Biochemist: What is the starting design, and how does it sit on its target?

The target, a glycosyltransferase from Corynebacterium sp. 13CS0277: MRYPRRKRGYTQDMLSIREAAALVEPFFAGFPLSKYVMRHDDDIVFCPHSPQMVVGLHPVGVHRRTGELFIRTSSAAEFPDWYWNGTWELMEDAIADEESRS

The starting design, an 80-residue minibinder: MKTLTIRVERVSDDEVDVEIILRDSNGEVLLEIRRRIPRKEIKAYLAGVFRALGVPKEFLAQMEPDLLEDEVTVRIPLPN

Backbone model:
């Protein structure tokens, strides 16, 4: 069953890691995503991959409950405090972890 | 345009070799550092190097996931 037309007052859908990745890909100007991500609570940060540092290319985060993006410029002030002590993990491992938790 | 090249290579579970070469627009080496440091100190070490050379620390954020690899080389263009 089914169905998307019911009430959702107490249930909040959270974007999957793959859905969040799709939201950020357009902002990476054709550079591939790093295979590593950083999770913190309901947020996730993706990084573009390039061996040449590019002005204006930077990590982008997703608030998975709302779909809103954060880290909108390369300025350090855009980064949440938890980012600097966070752990990068393989995206595939993070996906597998969340699927194992149901 | 100066170019900063940073190579980090894992040499054991606990240590990395860091090579940092700064070149001017003609390719002449202005600075060359080679160090072996504990792997857990990579981010702090590079942050200190970036501060000393006037490199925006935002570039460290751009390269951070690549530091998990066994070897990474990045190139950072800097204004003269």
């Amino acid at each position: 069953m089914r169905y998307p037309r019911r009430k959702r007052g107490y249930t909040q859908d959270m974007l999957s890691i793959r859905e969040a990745a799709a939201l950020v890909e357009p902002f990476f100007a054709g550079f591939p995503l790093s295979k590593y991500v950083m999770r913190h609570d309901d947020d996730i940060v993706f990084c573009p991959h390039s061996p040449q540092m590019v002005v204006g290319l930077h990590p982008v985060g997703v608030h998975r409950r709302t779909g809103e993006l954060f880290i909108r410029t390369s300025s350090a002030a855009e980064f949440p405090d938890w980012y600097w002590n966070g752990t990068w993990e393989l995206m595939e491992d993070a996906i597998a972890d969340e699927e194992s938790r149901s | 345009m100066k170019t900063l090249t940073i190579r980090v290579e894992r040499v054991s579970d606990d240590e990395v070799d860091v090579e940092i070469i700064l070149r001017d627009s003609n390719g002449e080496v202005l600075l060359e550092i080679r160090r072996r440091i504990p792997r857990k100190e990579i981010k702090a070490y590079l942050a200190g190097v970036f501060r000393a050379l006037g490199v925006p620390k935002e570039f460290l954020a751009q390269m951070e996931p690549d530091l998990l690899e066994d070897e990474v080389t990045v190139r950072i263009p800097l204004p003269n």

Structural biologist: The model cannot place it on the target with confidence. All the structures and outcomes we discuss are computed, so they are plausible but untested by experiment.

Biochemist: What happens if we mutate the binder's Asp66 to Gln?

Structural biologist: That is predicted to be helpful, and the mutant becomes the running best. The binder now has a credible pose, with Gln66, in its second helix, lying against the target's His49 and hydrogen bonding to the backbone of Ser50. The longer, uncharged side chain probably reaches this loop more comfortably.

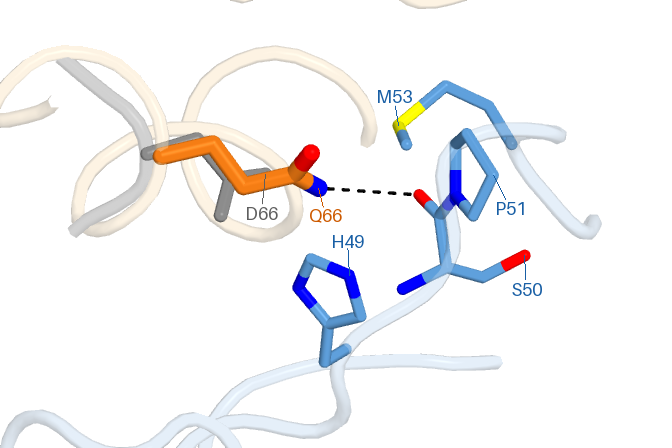
Asp66 to Gln near the target's His49, Ser50, Pro51 and Met53, with the old side chain gray, the new one orange and target residues blue. These views use one predicted model apiece and draw its polar contacts as dashes; only those that persist from model to model count as bonds in the text.

Biochemist: And Leu68 to Ala, in the same helix?

Structural biologist: It is predicted to be very harmful. Leu68 rests on the target's Tyr36 and Trp88, and with alanine there is no reliable pose. A methyl group is presumably too small to cover those rings.

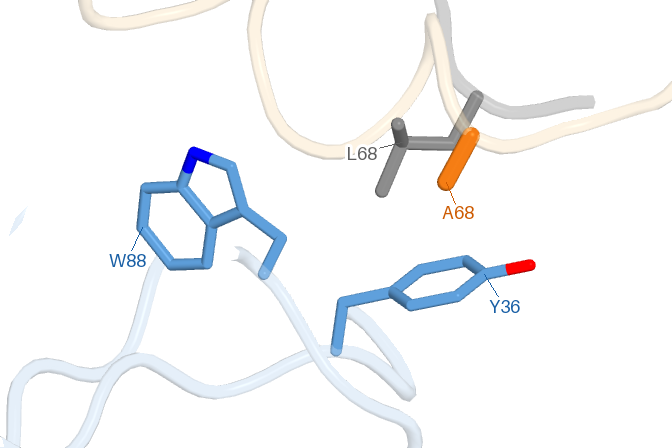
Leu68 to Ala, with the target's Tyr36 and Trp88.

Biochemist: What about Phe59 to Leu together with Gln62 to Gly?

Structural biologist: The pair is predicted to be strongly deleterious. In the running best, Phe59 covers the target's Met53, Val54 and Val55, while Gln62 touches Met53 and Leu57 and hydrogen bonds to the backbone of Val54 and Leu57. The mutant has no dependable placement. Leucine offers less surface, and glycine removes a side chain and loosens helices, so either could be responsible.

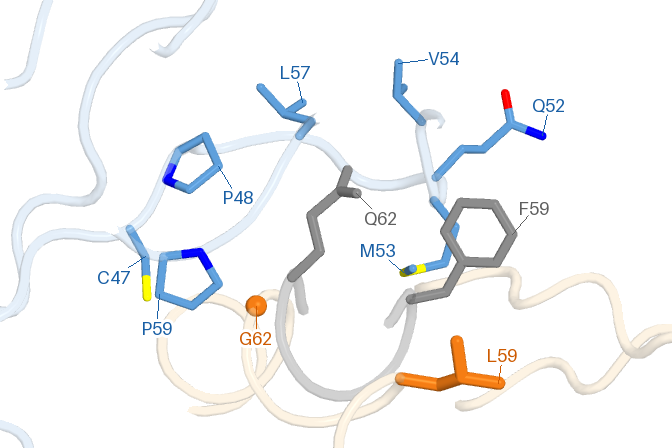
Phe59 to Leu and Gln62 to Gly, with target residues including Met53, Val54 and Leu57.

Biochemist: How does Met63 to Leu fare?

Structural biologist: The prediction is that it is harmful. Met63, also in the second helix, nestles against the target's Met53, which leucine only grazes. Both are hydrophobic, so methionine's reach and flexibility seem to matter.

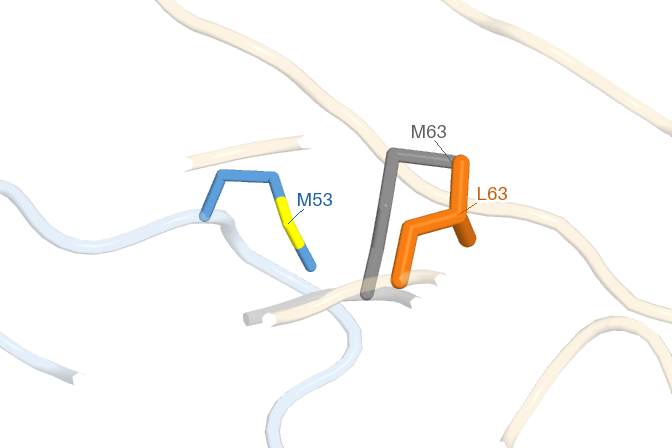
Met63 to Leu, beside the target's Met53.

Biochemist: Suppose we combine Gln62 to Leu with Met63 to His.

Structural biologist: This mutant is predicted to be very harmful, and its pose becomes uncertain. Leucine cannot make Gln62's hydrogen bonds to the target backbone, and histidine puts a polar ring where Met63 meets the target's Met53. Their effects cannot be separated here.

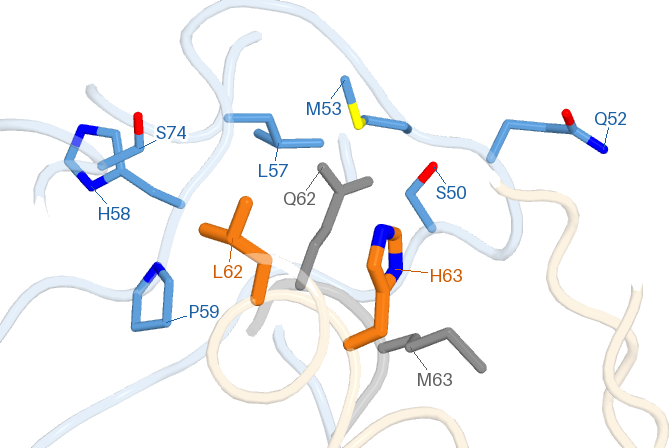
Gln62 to Leu and Met63 to His, with target residues including Met53 and Leu57.

Biochemist: And Leu68 to Ile with Glu69 to Gln?

Structural biologist: Together they are predicted to be neutral, so the running best stays. Ile68 still meets the target's Tyr36 and Trp88. Glu69, in the following loop, has a salt bridge to the target's Lys35 and a hydrogen bond to Tyr36, whereas Gln69 just brushes Ser34, Tyr36 and His49. The binder shifts, gaining contacts with the target's Ser74, Tyr83 and Trp84 and losing some with Val54, Val55 and Pro59. These may roughly cancel.

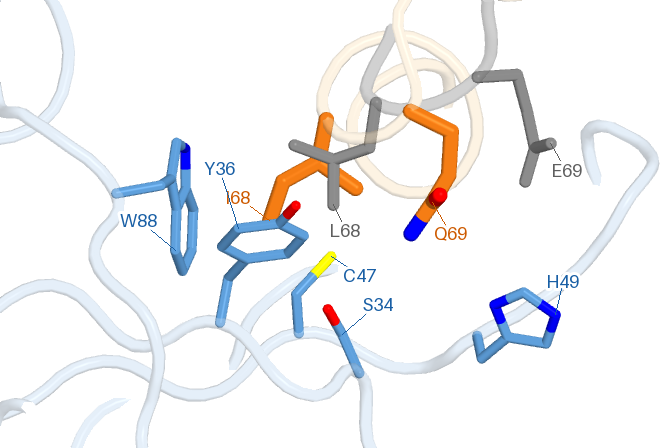
Leu68 to Ile and Glu69 to Gln near the target's Ser34, Tyr36, His49 and Trp88, with the old binder laid onto the new pose.

Biochemist: What do Ala61 to Asn and Val74 to Leu do together?

Structural biologist: They are predicted to be highly beneficial, and both carry into the new running best. In the second helix, Asn61 keeps alanine's contacts with the target's Pro59 and Phe79 and also reaches Trp84. In the fourth strand, Leu74 keeps valine's contact with the target's Pro51 but leaves Met53. Elsewhere, the binder's Glu64 trades its hydrogen bond to Trp88 for packing, Glu69 loses its bond to Tyr36, and Phe59 leaves Val54. Reaching Trp84 may help, but neither mutation can be credited alone.

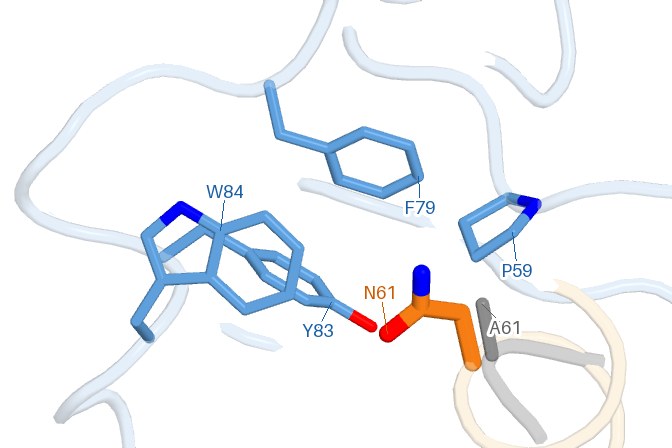
Ala61 to Asn, with the target's Pro59, Phe79, Tyr83 and Trp84.

Biochemist: What about Leu68 to Ile by itself, on this background?

Structural biologist: Here it is predicted to be strongly deleterious. Isoleucine still touches the target's Tyr36 and Trp88, and the binder's Glu69 gains contact with Tyr36, so the contacts don't explain it. The earlier neutral result came with another mutation and a different background, so tolerance may depend on context.

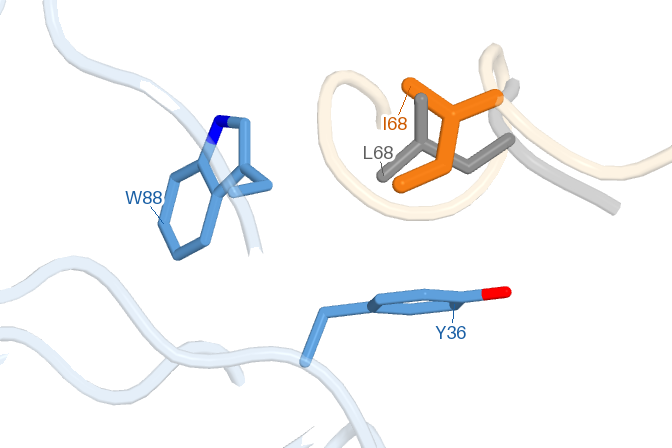
Leu68 to Ile, with the target's Tyr36 and Trp88.

Biochemist: And Arg75 to Asp, in the fourth strand?

Structural biologist: A very harmful effect is predicted. Either residue hydrogen bonds, backbone to backbone, with the target's Pro51 and Met53, so the contacts offer no reason. Aspartate is a poor strand former, which might weaken that pairing.

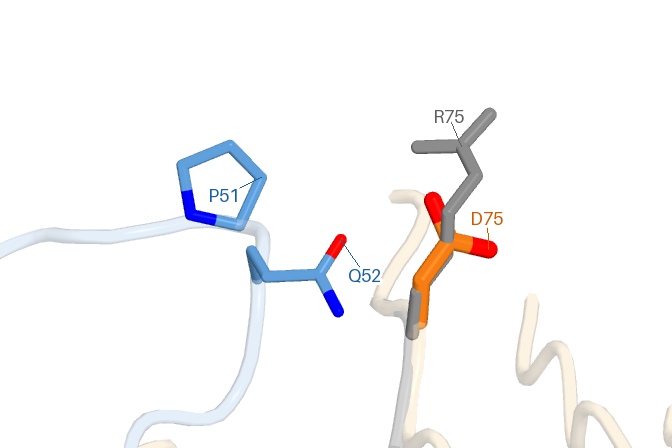
Arg75 to Asp, near the target's Pro51 and Gln52.

Biochemist: How about Glu58 to Asn?

Structural biologist: That mutation is predicted to be severely deleterious. Glu58, in the second helix, touches and hydrogen bonds to the target's Ser74, and the mutant no longer docks convincingly. Asparagine may be too short, or the charge may matter.

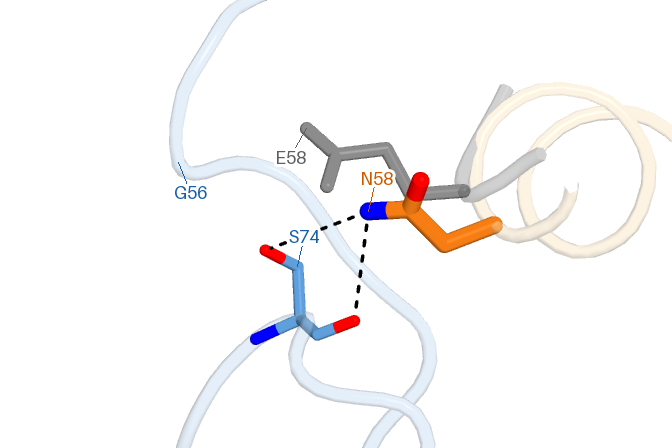
Glu58 to Asn, with the target's Gly56 and Ser74.

Biochemist: Take Lys43 to Arg along with Leu74 to Met.

Structural biologist: The combination is predicted to be very harmful. Lys43, in the first helix, skims the target's Trp84, and Leu74 sits on Pro51. Both swaps are chemically conservative, yet the model loses confidence in the pose, and we cannot tell which is responsible.

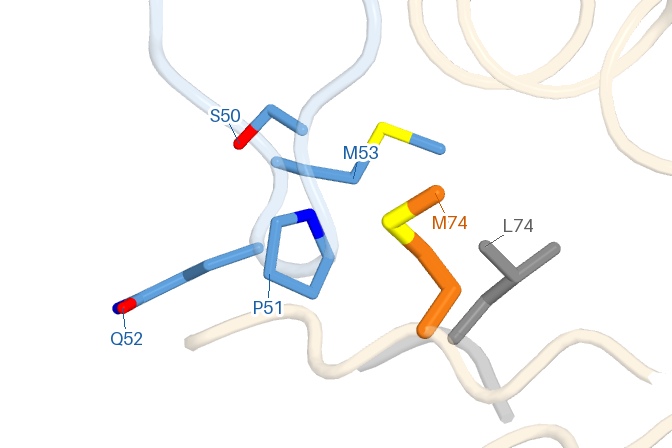
Leu74 to Met, near the target's Ser50, Pro51, Gln52 and Met53.

Biochemist: What of Asn61 to Pro with Arg75 to Glu?

Structural biologist: These are predicted to be harmless but no improvement, so neither is kept. Pro61 meets the target's Pro59, Phe79 and Trp84 as asparagine does, and Glu75 preserves the backbone pairing. The binder's Glu64 gains packing on Tyr83 and a hydrogen bond to Trp88. Negative charge alone therefore seems an unlikely explanation for the aspartate result, although Pro61 could be masking a cost.

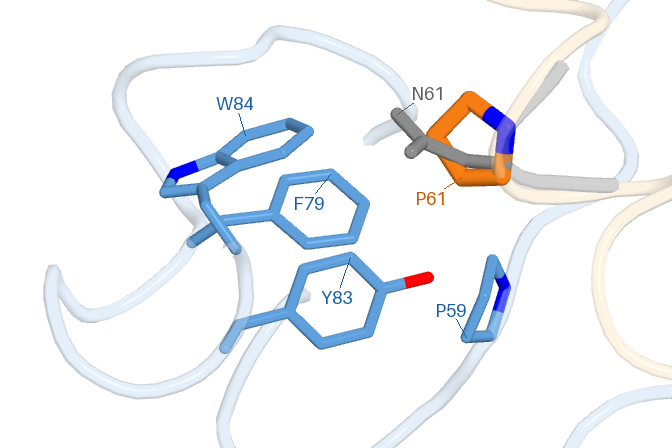
Asn61 to Pro, with the target's Pro59, Phe79, Tyr83 and Trp84.

Biochemist: And Gln66 to Leu?

Structural biologist: It is predicted to be deleterious. Leucine still lies against the target's His49 but cannot hydrogen bond to the Ser50 backbone, which suggests that glutamine's amide contributes. Elsewhere, the binder's Phe59 regains Val54, and Glu64 switches its hydrogen bond from Tyr83 to Trp88.

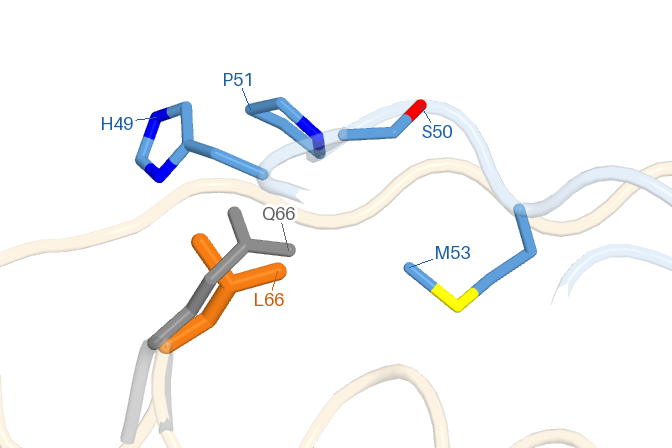
Gln66 to Leu, near the target's His49, Ser50, Pro51 and Met53.

Biochemist: What does Met63 to Arg do?

Structural biologist: Arginine there is predicted to be very harmful, leaving no trustworthy pose. It has length, but probably brings an unwelcome charge to the spot where methionine meets the target's Met53. With the leucine result, this suggests a need for both reach and nonpolar character.

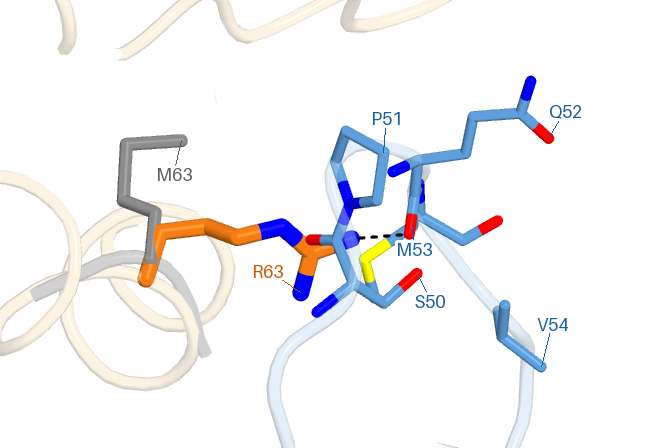
Met63 to Arg, with the target's loop from Ser50 to Val54.

Biochemist: How about Glu64 to Gln, in the second helix?

Structural biologist: This is predicted to be beneficial, and it joins the running best. Glu64 hydrogen bonds to the target's Tyr83 and touches Trp88, while Gln64 lies against both and hydrogen bonds to Trp88. A neutral amide may be easier to bury among these rings than a carboxylate. The binder's Lys43, Ala47 and Lys57 also settle onto Trp84, while Asn61 lets go of Trp84 and Pro59.

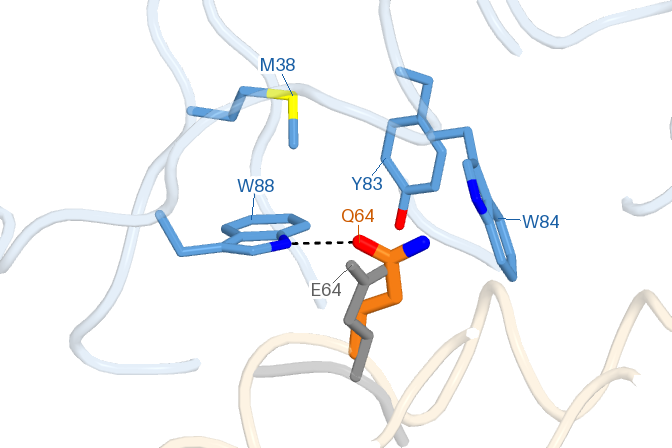
Glu64 to Gln, with the target's Met38, Tyr83, Trp84 and Trp88.

Biochemist: And Thr73 to Val with Ile76 to Ser, both in the fourth strand?

Structural biologist: The two are predicted to be strongly deleterious. Position 73 has only a glancing contact with the target's Pro51 either way. Ser76 still touches Met53, as isoleucine does, but the binder's Met63 and Pro77 lose it, and Gln62 trades its hydrogen bond to the Leu57 backbone for one to Gln52. Small, polar serine may undo the hydrophobic cluster around Met53, though Val73 could contribute.

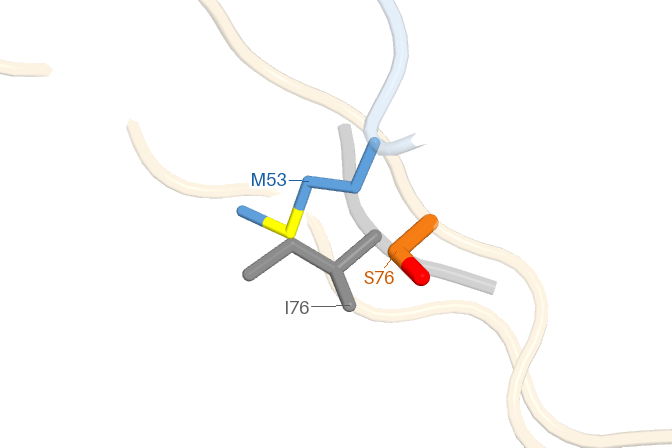
Ile76 to Ser, beside the target's Met53.

Biochemist: What about Pro65 to Arg?

Structural biologist: The model predicts it to be very harmful. Pro65, in the second helix, tucks among the target's Ser34, Tyr36, Cys47 and Trp88, and the mutant finds no convincing position. A long, charged side chain probably cannot fit where that compact ring sits.

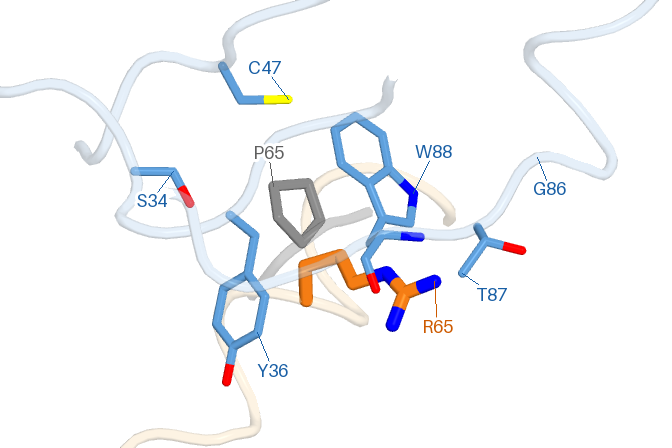
Pro65 to Arg, with target residues including Ser34, Tyr36, Cys47 and Trp88.

Biochemist: And Gln64 to Val?

Structural biologist: Valine is predicted to be severely deleterious. Gln64's contacts with the target's Tyr83 and Trp88 give way to an unresolved pose. Valine is short, suits helices poorly and lacks the side-chain hydrogen bonding of both glutamate and glutamine, any of which could matter.

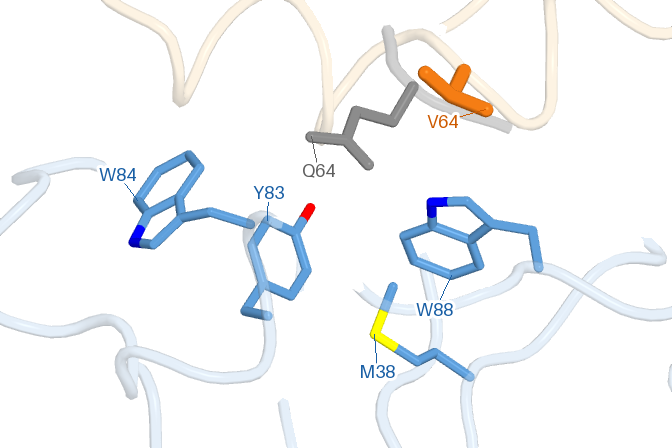
Gln64 to Val, with the target's Met38, Tyr83, Trp84 and Trp88.

Biochemist: Which design comes out best overall?

Structural biologist: The one carrying Asp66 to Gln, Ala61 to Asn, Val74 to Leu and Glu64 to Gln. It is predicted to be far better than the start, with a confidently modelled interface.

Its sequence is: MKTLTIRVERVSDDEVDVEIILRDSNGEVLLEIRRRIPRKEIKAYLAGVFRALGVPKEFLNQMQPQLLEDEVTLRIPLPN

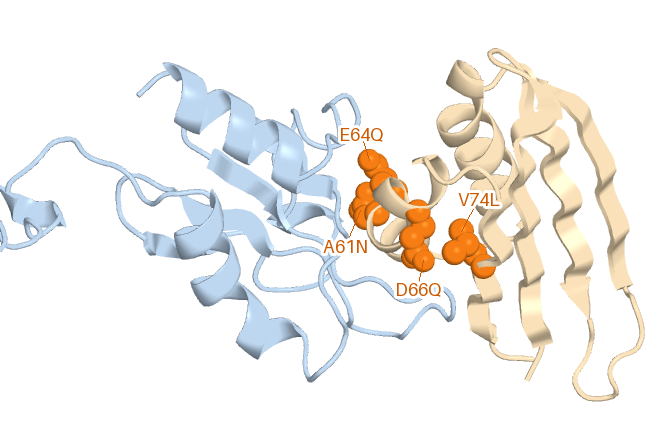
The whole final complex, with the target pale blue, the binder pale orange and the side chains that differ from the start as orange spheres.

Biochemist: So what does this target want from a binder?

Structural biologist: The predictions favor a helix and a strand gripping the target's loop from His49 to Leu57. The binder's Phe59, Met63, Ile76 and Pro77 form a nonpolar cluster around Met53, Leu74 covers Pro51, and position 75 pairs with the loop's backbone. Long polar side chains supply hydrogen bonds, from Gln62 and Gln66 to that backbone and from Glu58 to the target's Ser74.

Against the target's Tyr36 and Trp88, the predictions favor compact Pro65 and hydrophobic Leu68, with uncharged Gln64 meeting Tyr83 and Trp88. Asn61 lies on Phe79 and Tyr83, while the binder's Lys43, Ala47, Lys57 and Leu60 surround Trp84.

They argue against arginine at binder positions 63 and 65, shorter side chains at 58, 63, 64 and 68, leucine at 66 and aspartate at 75. Even isoleucine at 68 is a risk, despite keeping leucine's contacts.